# Reading the interface of a minibinder for a bacterial monooxygenase

Target, the antibiotic biosynthesis monooxygenase from Wenzhouxiangella sp. XN24: MFGLLGKIIALHGKREALARVLIDGVGGMPGCLSYIVAYDLQDEDALWVTEVWENKESHEASLSVPSVQDAISEGRSLIWTFGERFETTPVGGTVSARLRKAIRKDGPGETAVPMFTPR

Starting binder, 91 residues: SRKEEREKAAKEFVEKYAPEAEEKARKFLEEEMKKEGLSKSEVKDEGFEPFANAMKEAFEEIGKKNGYSEEDVRYLSSHSNPAAAYDKFLQ

Predicted starting complex, target first:
């Protein structure tokens, strides 16, 4: 498995728009096991992205997908600069089905439909 | 309003200093590409991050030289458009 942890600093007032672009554009890609965007609590313009991929190759391949390229191009226009970036080797962990249910908000149930990228 | 005044100040700051910041970022990235033997087509998507970081550093230097606080420079320069500047660099 291949992991990424990165901080991105949006243009002032554009953090929410950037978060939407990232979540909608990447989270459903083949080989993406987890893609979580979170707001930094101290810097109102900053967000963090935590990613887990099956392997580094699946992450690299996703960068060539036209819908991902469109999301990167749109997201780029909302970015002021980049903060810290770390590559990792995920060795284990758990993801609660309740996290997917809370993010999606399509309805109640034990088996929320996994988040997927709209076209 | 106070918000409107800050936004106007940010637009004026960017208009005045963005050309210099962009030029410094352009020179930095061109020098890095020369060291690595890379063309613009080879650095395309991967060049944005070092370019945006170079623009940020350039604004910090410009702001310090012109009497701005670090907090003010961060606020004012965050109204710049690094993506548009990078697109021009790639052309």
């Amino acid at each position: 498995m291949f992991g990424l942890l990165g901080k991105i600093i949006a243009l002032h007032g554009k953090r929410e728009a950037l978060a939407r672009v990232l979540i909608d554009g990447v989270g459903g890609m083949p080989g993406c096991l987890s893609y979580i965007v979170a707001y930094d609590l101290q810097d109102e313009d900053a967000l963090w992205v935590t990613e887990v991929w099956e392997n580094k190759e699946s992450h690299e391949a996703s960068l060539s997908v036209p819908s991902v390229q469109d999301a990167i191009s749109e997201g780029r226009s909302l970015i002021w600069t980049f903060g810290e970036r770390f590559e990792t080797t995920p060795v284990g962990g758990t993801v609660s089905a309740r996290l997917r249910k809370a993010i999606r908000k399509d309805g109640p149930g034990e088996t929320a439909v996994p988040m997927f990228t709209p076209r | 309003s106070r918000k409107e005044e800050r936004e106007k100040a940010a637009k004026e700051f960017v208009e005045k200093y963005a050309p210099e910041a962009e030029e410094k970022a352009r020179k930095f990235l061109e020098e890095e590409m020369k060291k690595e033997g890379l063309s613009k087509s080879e650095v395309k998507d991967e060049g944005f991050e070092p370019f945006a970081n170079a623009m940020k550093e350039a604004f910090e230097e410009i702001g310090k030289k012109n009497g701005y606080s670090e907090e003010d420079v961060r606020y004012l320069s965050s109204h710049s458009n690094p993506a548009a500047a990078y697109d021009k660099f790639l052309q």

The target site comprises helical residues R76 and S77, strand residues I9, A10, W80, T81 and F82, and loop residues L11, H12, D45 and I79. All structures and binding outcomes here come from computation, not experiment. Every substitution is in the binder, and each variant is compared with the parent sequence, the best design up to that point.

## 1. What does F48Q do in helix 2?

Prediction: It is strongly deleterious. Binder F48 rests against target R76, I79 and F82, and with glutamine no reliable complex emerges. A polar amide is probably a poor replacement for a ring on this largely hydrophobic patch.

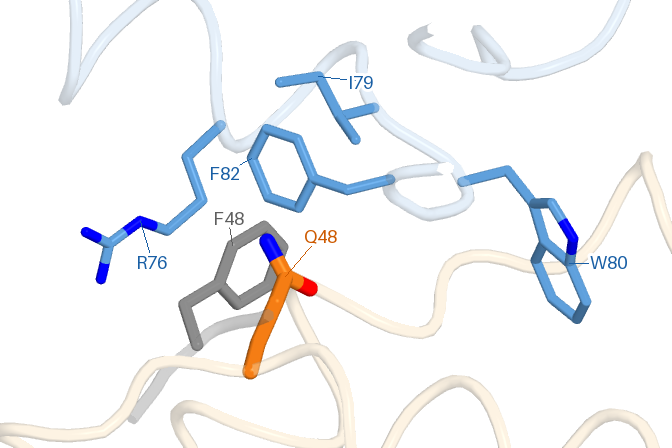
F48Q beside target R76, I79, W80 and F82, with the old side chain gray, the new one orange and target residues blue. Each close-up shows one of several predicted models, with close polar atoms joined by dashes; the text follows the consensus of the predictions, so the two can differ.

## 2. How does E49N fare in helix 2?

Prediction: The calculation heavily disfavors it. Binder E49 lies against target F82, while the variant's placement is uncertain. Shortening the side chain or removing its charge could be responsible.

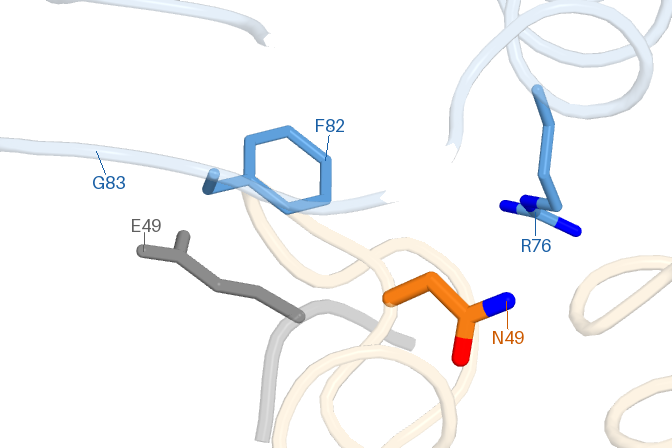
E49N overlaid on the parent's pose, near target R76, F82 and G83.

## 3. What follows from F48W, E49D, N53D and R74K?

Prediction: Binding weakens sharply, and the model cannot settle on a pose. Besides altering positions 48 and 49, the set replaces binder N53, which hydrogen-bonds to target T81, and binder R74, which pairs with target D43 and touches W80. No single substitution can be blamed.

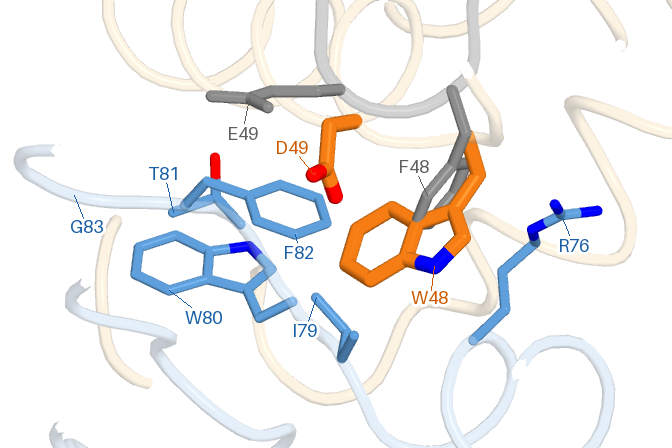
F48W and E49D overlaid on the parent's pose, near target R76, I79 and F82.

## 4. How do D45I, F48Y, S78T and A83E act together?

Prediction: The combination is deleterious and gives no dependable pose. It removes the acid of binder D45, which pairs with target R76, and alters binder F48 and A83, which touch that arginine. Binder S78, beside target H12 and W80, changes too, so the cause is unresolved.

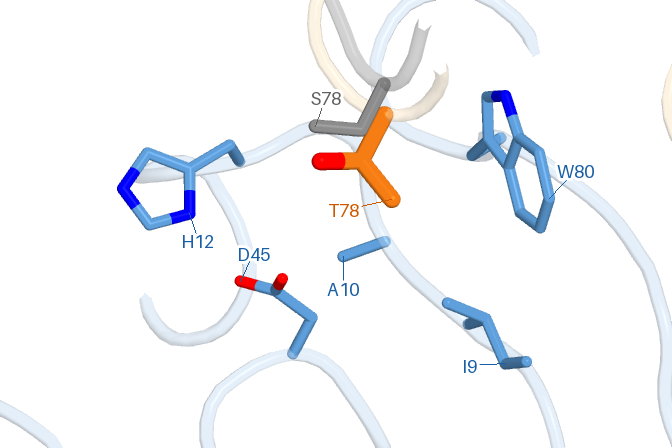
S78T near target H12, D45 and W80.

## 5. What does A52S do in helix 2?

Prediction: It is beneficial. The alanine only grazes target W80 and T81, whereas serine sits against T81 and hydrogen-bonds to it. A hydroxyl seems to supply a polar partner while adding little bulk. A52S enters the parent sequence.

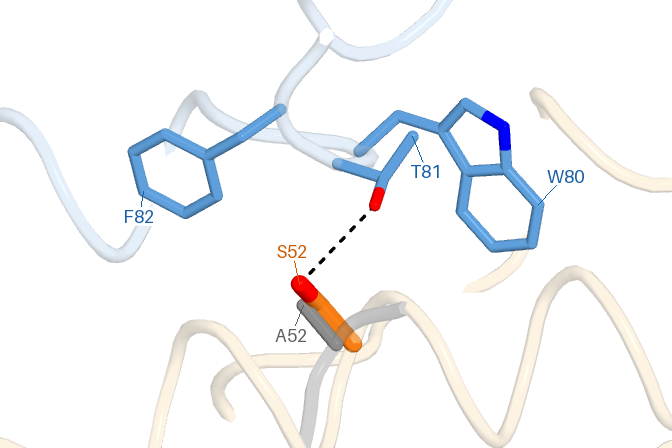
A52S beside target W80, T81 and F82.

## 6. What is the effect of S78T alone in helix 3?

Prediction: Binding strengthens greatly. Threonine retains serine's backbone-to-backbone hydrogen bond with target H12 and its contact with W80, while adding packing against H12 and a hydrogen bond to target D45. Its methyl group may fill space and orient the hydroxyl. S78T is kept, showing how a useful change can be hidden within a group, as in variant 4.

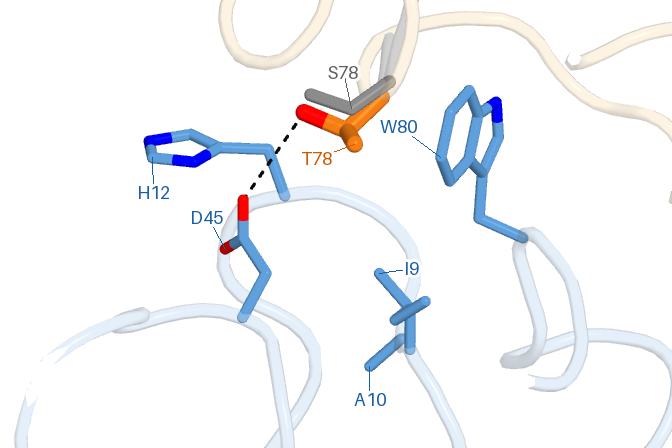
S78T beside target I9, A10, H12, D45 and W80.

## 7. How does the loop substitution K44V fare?

Prediction: It is neutral. Lysine hardly reaches target R76, and the valine variant hydrogen-bonds to it through the binder backbone. That extra bond brings no clear gain, so K44 stays.

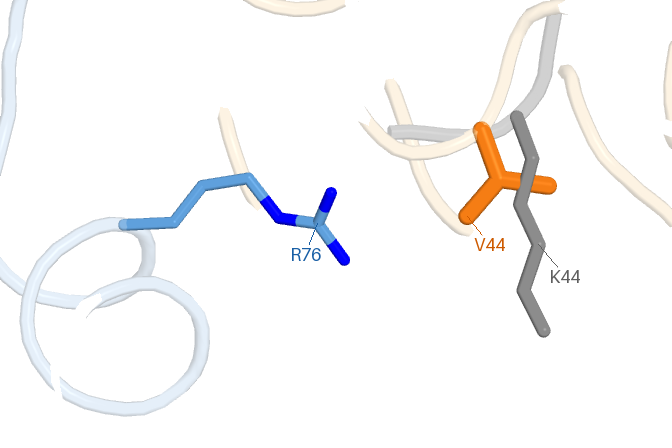
K44V near target R76.

## 8. What comes of E7L, K56L, R74L and S77F?

Prediction: The set is highly damaging and leaves the binder without a trustworthy pose. Leucine cannot reproduce binder R74's salt bridge with target D43. Binder K56 and S77 both touch target W80, while binder E7 only brushes H12. Lost polar groups or added bulk could be at fault.

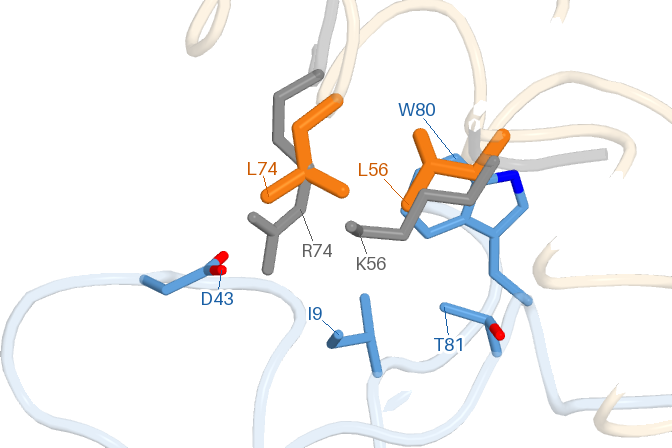
R74L and K56L overlaid on the parent's pose, near target D43, W80 and T81.

## 9. What does K56L do by itself in helix 2?

Prediction: It weakens binding. Lysine lies along target W80 and T81, but leucine reaches only W80, and binder A83 loses contact with target R76. The long, flexible lysine appears to span this strand better than a branched side chain.

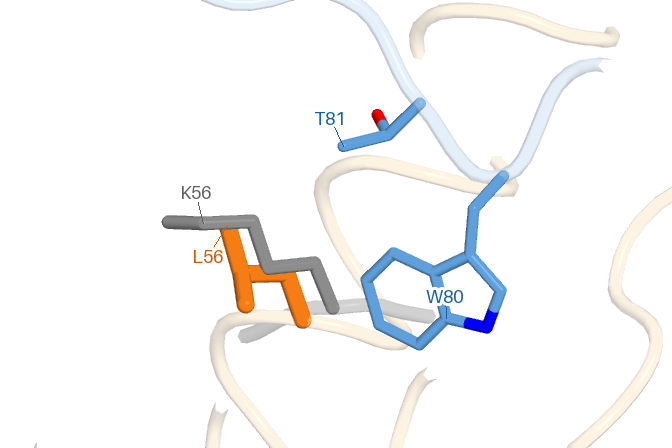
K56L beside target W80 and T81.

## 10. How does Y86E fare in helix 4?

Prediction: The calculation disfavors it. Tyrosine's packing against target R76 gives way to a salt bridge, and the backbone of binder A83 gains a hydrogen bond to R76. However, binder F48 loses contact with target F82. The new polar bonds apparently do not repay the lost packing.

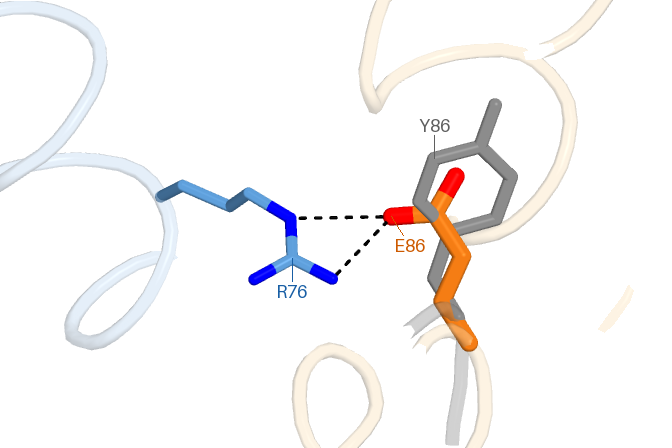
Y86E beside target R76.

## 11. What follows from E49R, N53H, T78I and Y86F?

Prediction: Together they are tolerated, without a gain, and the parent sequence stands. Binder R49 still touches target F82 and bonds to the G83 backbone, but approaches the like-charged R85. Binder H53 bonds to the target F82 backbone instead of T81, and binder F86 keeps a ring on R76.

Binder I78 preserves the backbone bond with target H12 and packs more widely, but cannot hydrogen-bond to target D45. Binder K56, Y75 and S77 each lose a contact, so gains and losses may cancel.

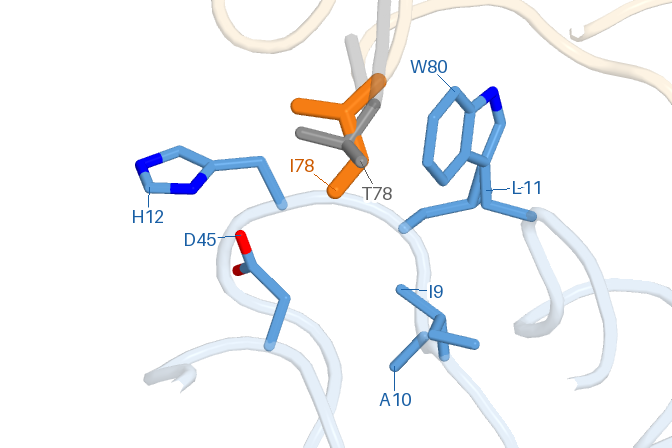
T78I beside target L11, H12, D45 and W80.

## 12. How do K11E, K24R, E42S and A83S act together?

Prediction: The set is advantageous, and all four join the parent sequence. In helix 4, binder S83 replaces alanine's packing on target R76 with a hydrogen bond and also touches target S77. The other three positions have no lasting target contact before or after. A83S is a plausible contributor, but its effect is not isolated.

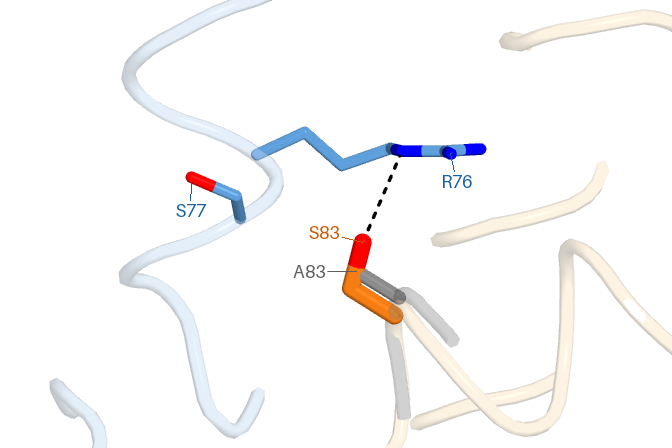
A83S beside target R76 and S77.

## 13. What comes of F48L, F59M, S77P and N81Q?

Prediction: Binding is much weaker, with no convincing pose. Leucine removes the ring at binder position 48, and proline may distort helix 3 where the binder S77 backbone bonds to target W80. Binder F59 and N81 barely meet the target. The individual effects cannot be separated.

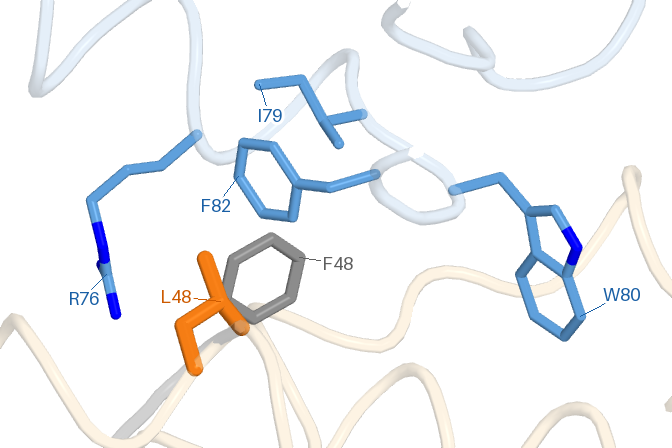
F48L near target R76, I79, W80 and F82.

## 14. What does the loop substitution S80K do?

Prediction: It is deleterious. Binder S80 hydrogen-bonds to target W80, whereas lysine only skims W80 and L11. Binder D45 and S83 also lose their polar bonds to target R76, despite new packing elsewhere. A long side chain may shift the fit around this loop.

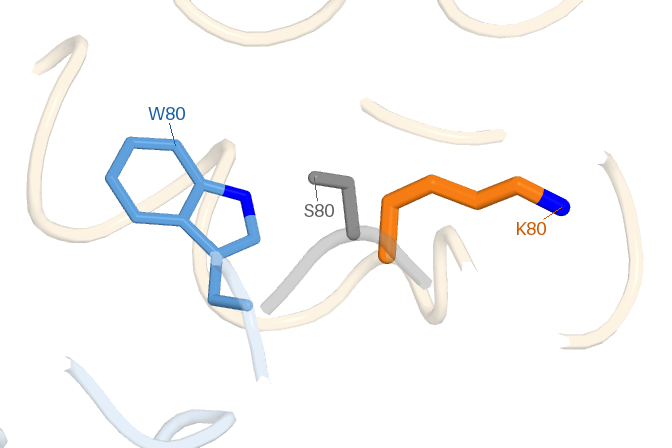
S80K near target W80.

## 15. How do E7K, K56F, H79P and S80A fare?

Prediction: They are strongly disfavored. Binder F56 still covers target W80 and T81, and binder A80 packs against W80 with a backbone hydrogen bond. However, binder K7 and P79 make no steady contact, and binder T78 loses its bonds to target H12 and D45 and its packing on W80. Proline may disturb the adjacent T78, though this variant cannot establish that.

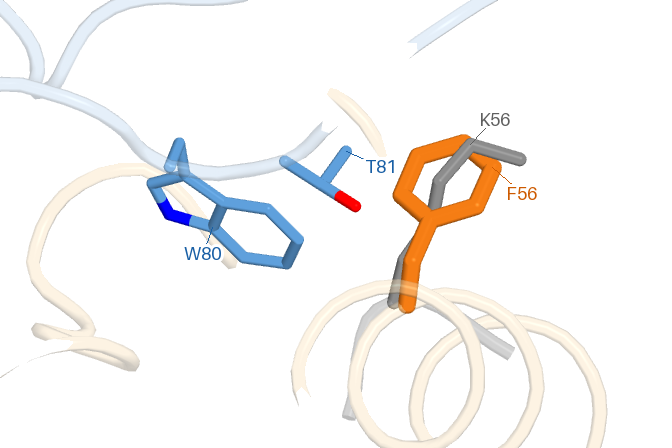
K56F beside target W80 and T81.

## 16. What is the effect of S52M in helix 2?

Prediction: It is severely damaging, and the binder's position becomes uncertain. Methionine lacks the hydroxyl that bonds to target T81. Since alanine also lacks it yet allows a complex to be modelled, crowding is the likelier explanation.

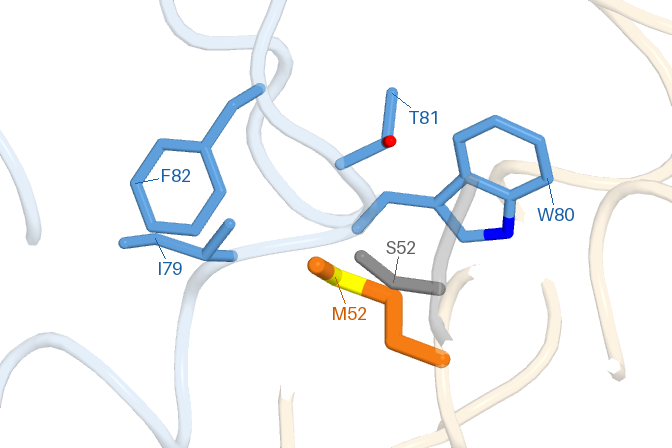
S52M near target I79, W80, T81 and F82.

## 17. What follows from D45K, S77Y, S80N and N81Y?

Prediction: The combination weakens binding substantially. Binder K45 cannot form aspartate's salt bridge with target R76. Binder Y77 touches target W80 but loses the backbone hydrogen bond, and binder N80 loses serine's bond to that tryptophan. New packing of binder Y81 on target L11 seems insufficient compensation.

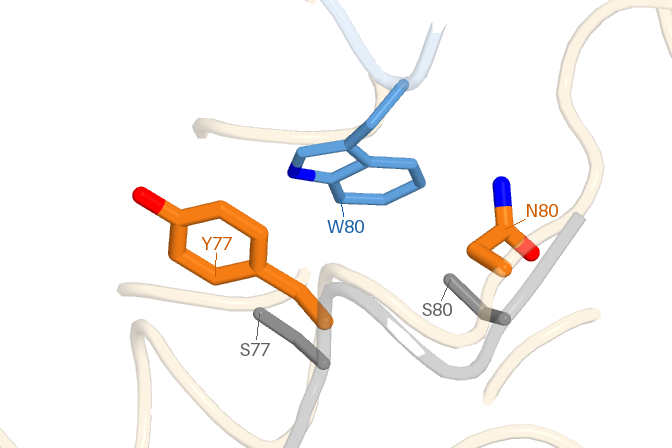
S77Y and S80N near target W80.

## 18. What does N53Q do in helix 2?

Prediction: It is neutral, so N53 stays. The backbone hydrogen bond to target T81 persists, while the side-chain bond disappears, as does binder D45's salt bridge with target R76. Neither lost interaction appears essential here.

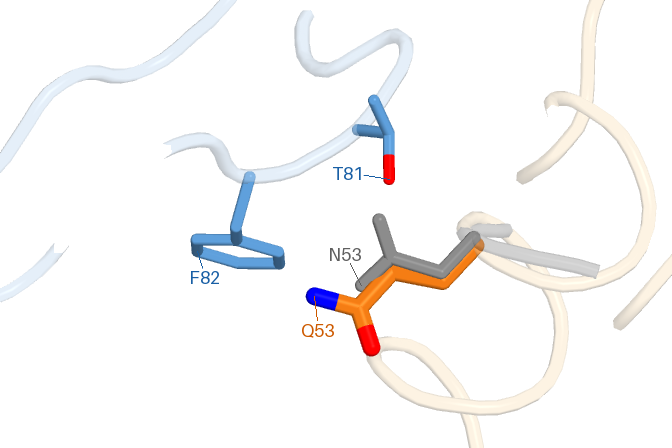
N53Q beside target T81 and F82.

## The resulting design and what the predictions favor

The best design is variant 12, which carries K11E, K24R, E42S, A52S, S78T and A83S. It is predicted to bind far better than the starting binder, with a confidently modelled interface.

Final sequence: SRKEEREKAAEEFVEKYAPEAEERARKFLEEEMKKEGLSKSSVKDEGFEPFSNAMKEAFEEIGKKNGYSEEDVRYLSTHSNPSAAYDKFLQ

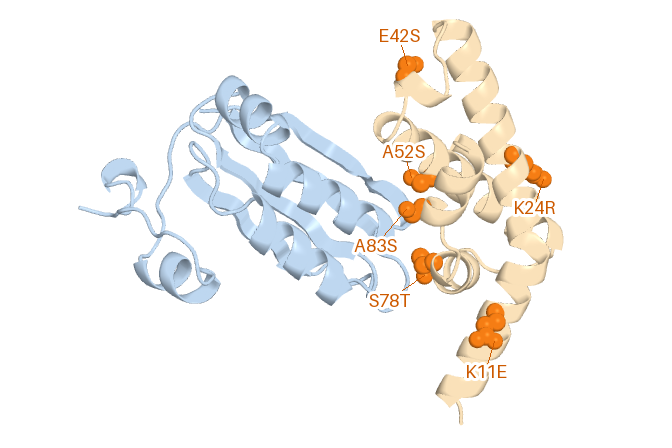
The final complex, with the target pale blue, the binder pale orange and side chains that differ from the start as orange spheres.

Along the target's W80–F82 strand, the predictions favor binder F48 against I79 and F82, a small hydroxyl at position 52 for T81, and the long K56 across W80 and T81. Binder position 49 appears to need length, since arginine is tolerated within a group while asparagine alone is not. Position 53 is more permissive.

Near target H12, D45 and W80, threonine at binder position 78 gives the clearest predicted gain, and the neighboring S80 is best kept small. Around target R76, the favored design has binder D45 and D87 for salt bridges, S83 for a hydrogen bond and an aromatic residue at 86.

The calculations argue against glutamine at binder position 48, bulk at 52, leucine at 56, lysine at 80 and glutamate at 86. Prolines at 77 and 79 are also suspect, although they appear only alongside other substitutions. Overall, the predictions favor small polar additions that preserve the existing packing.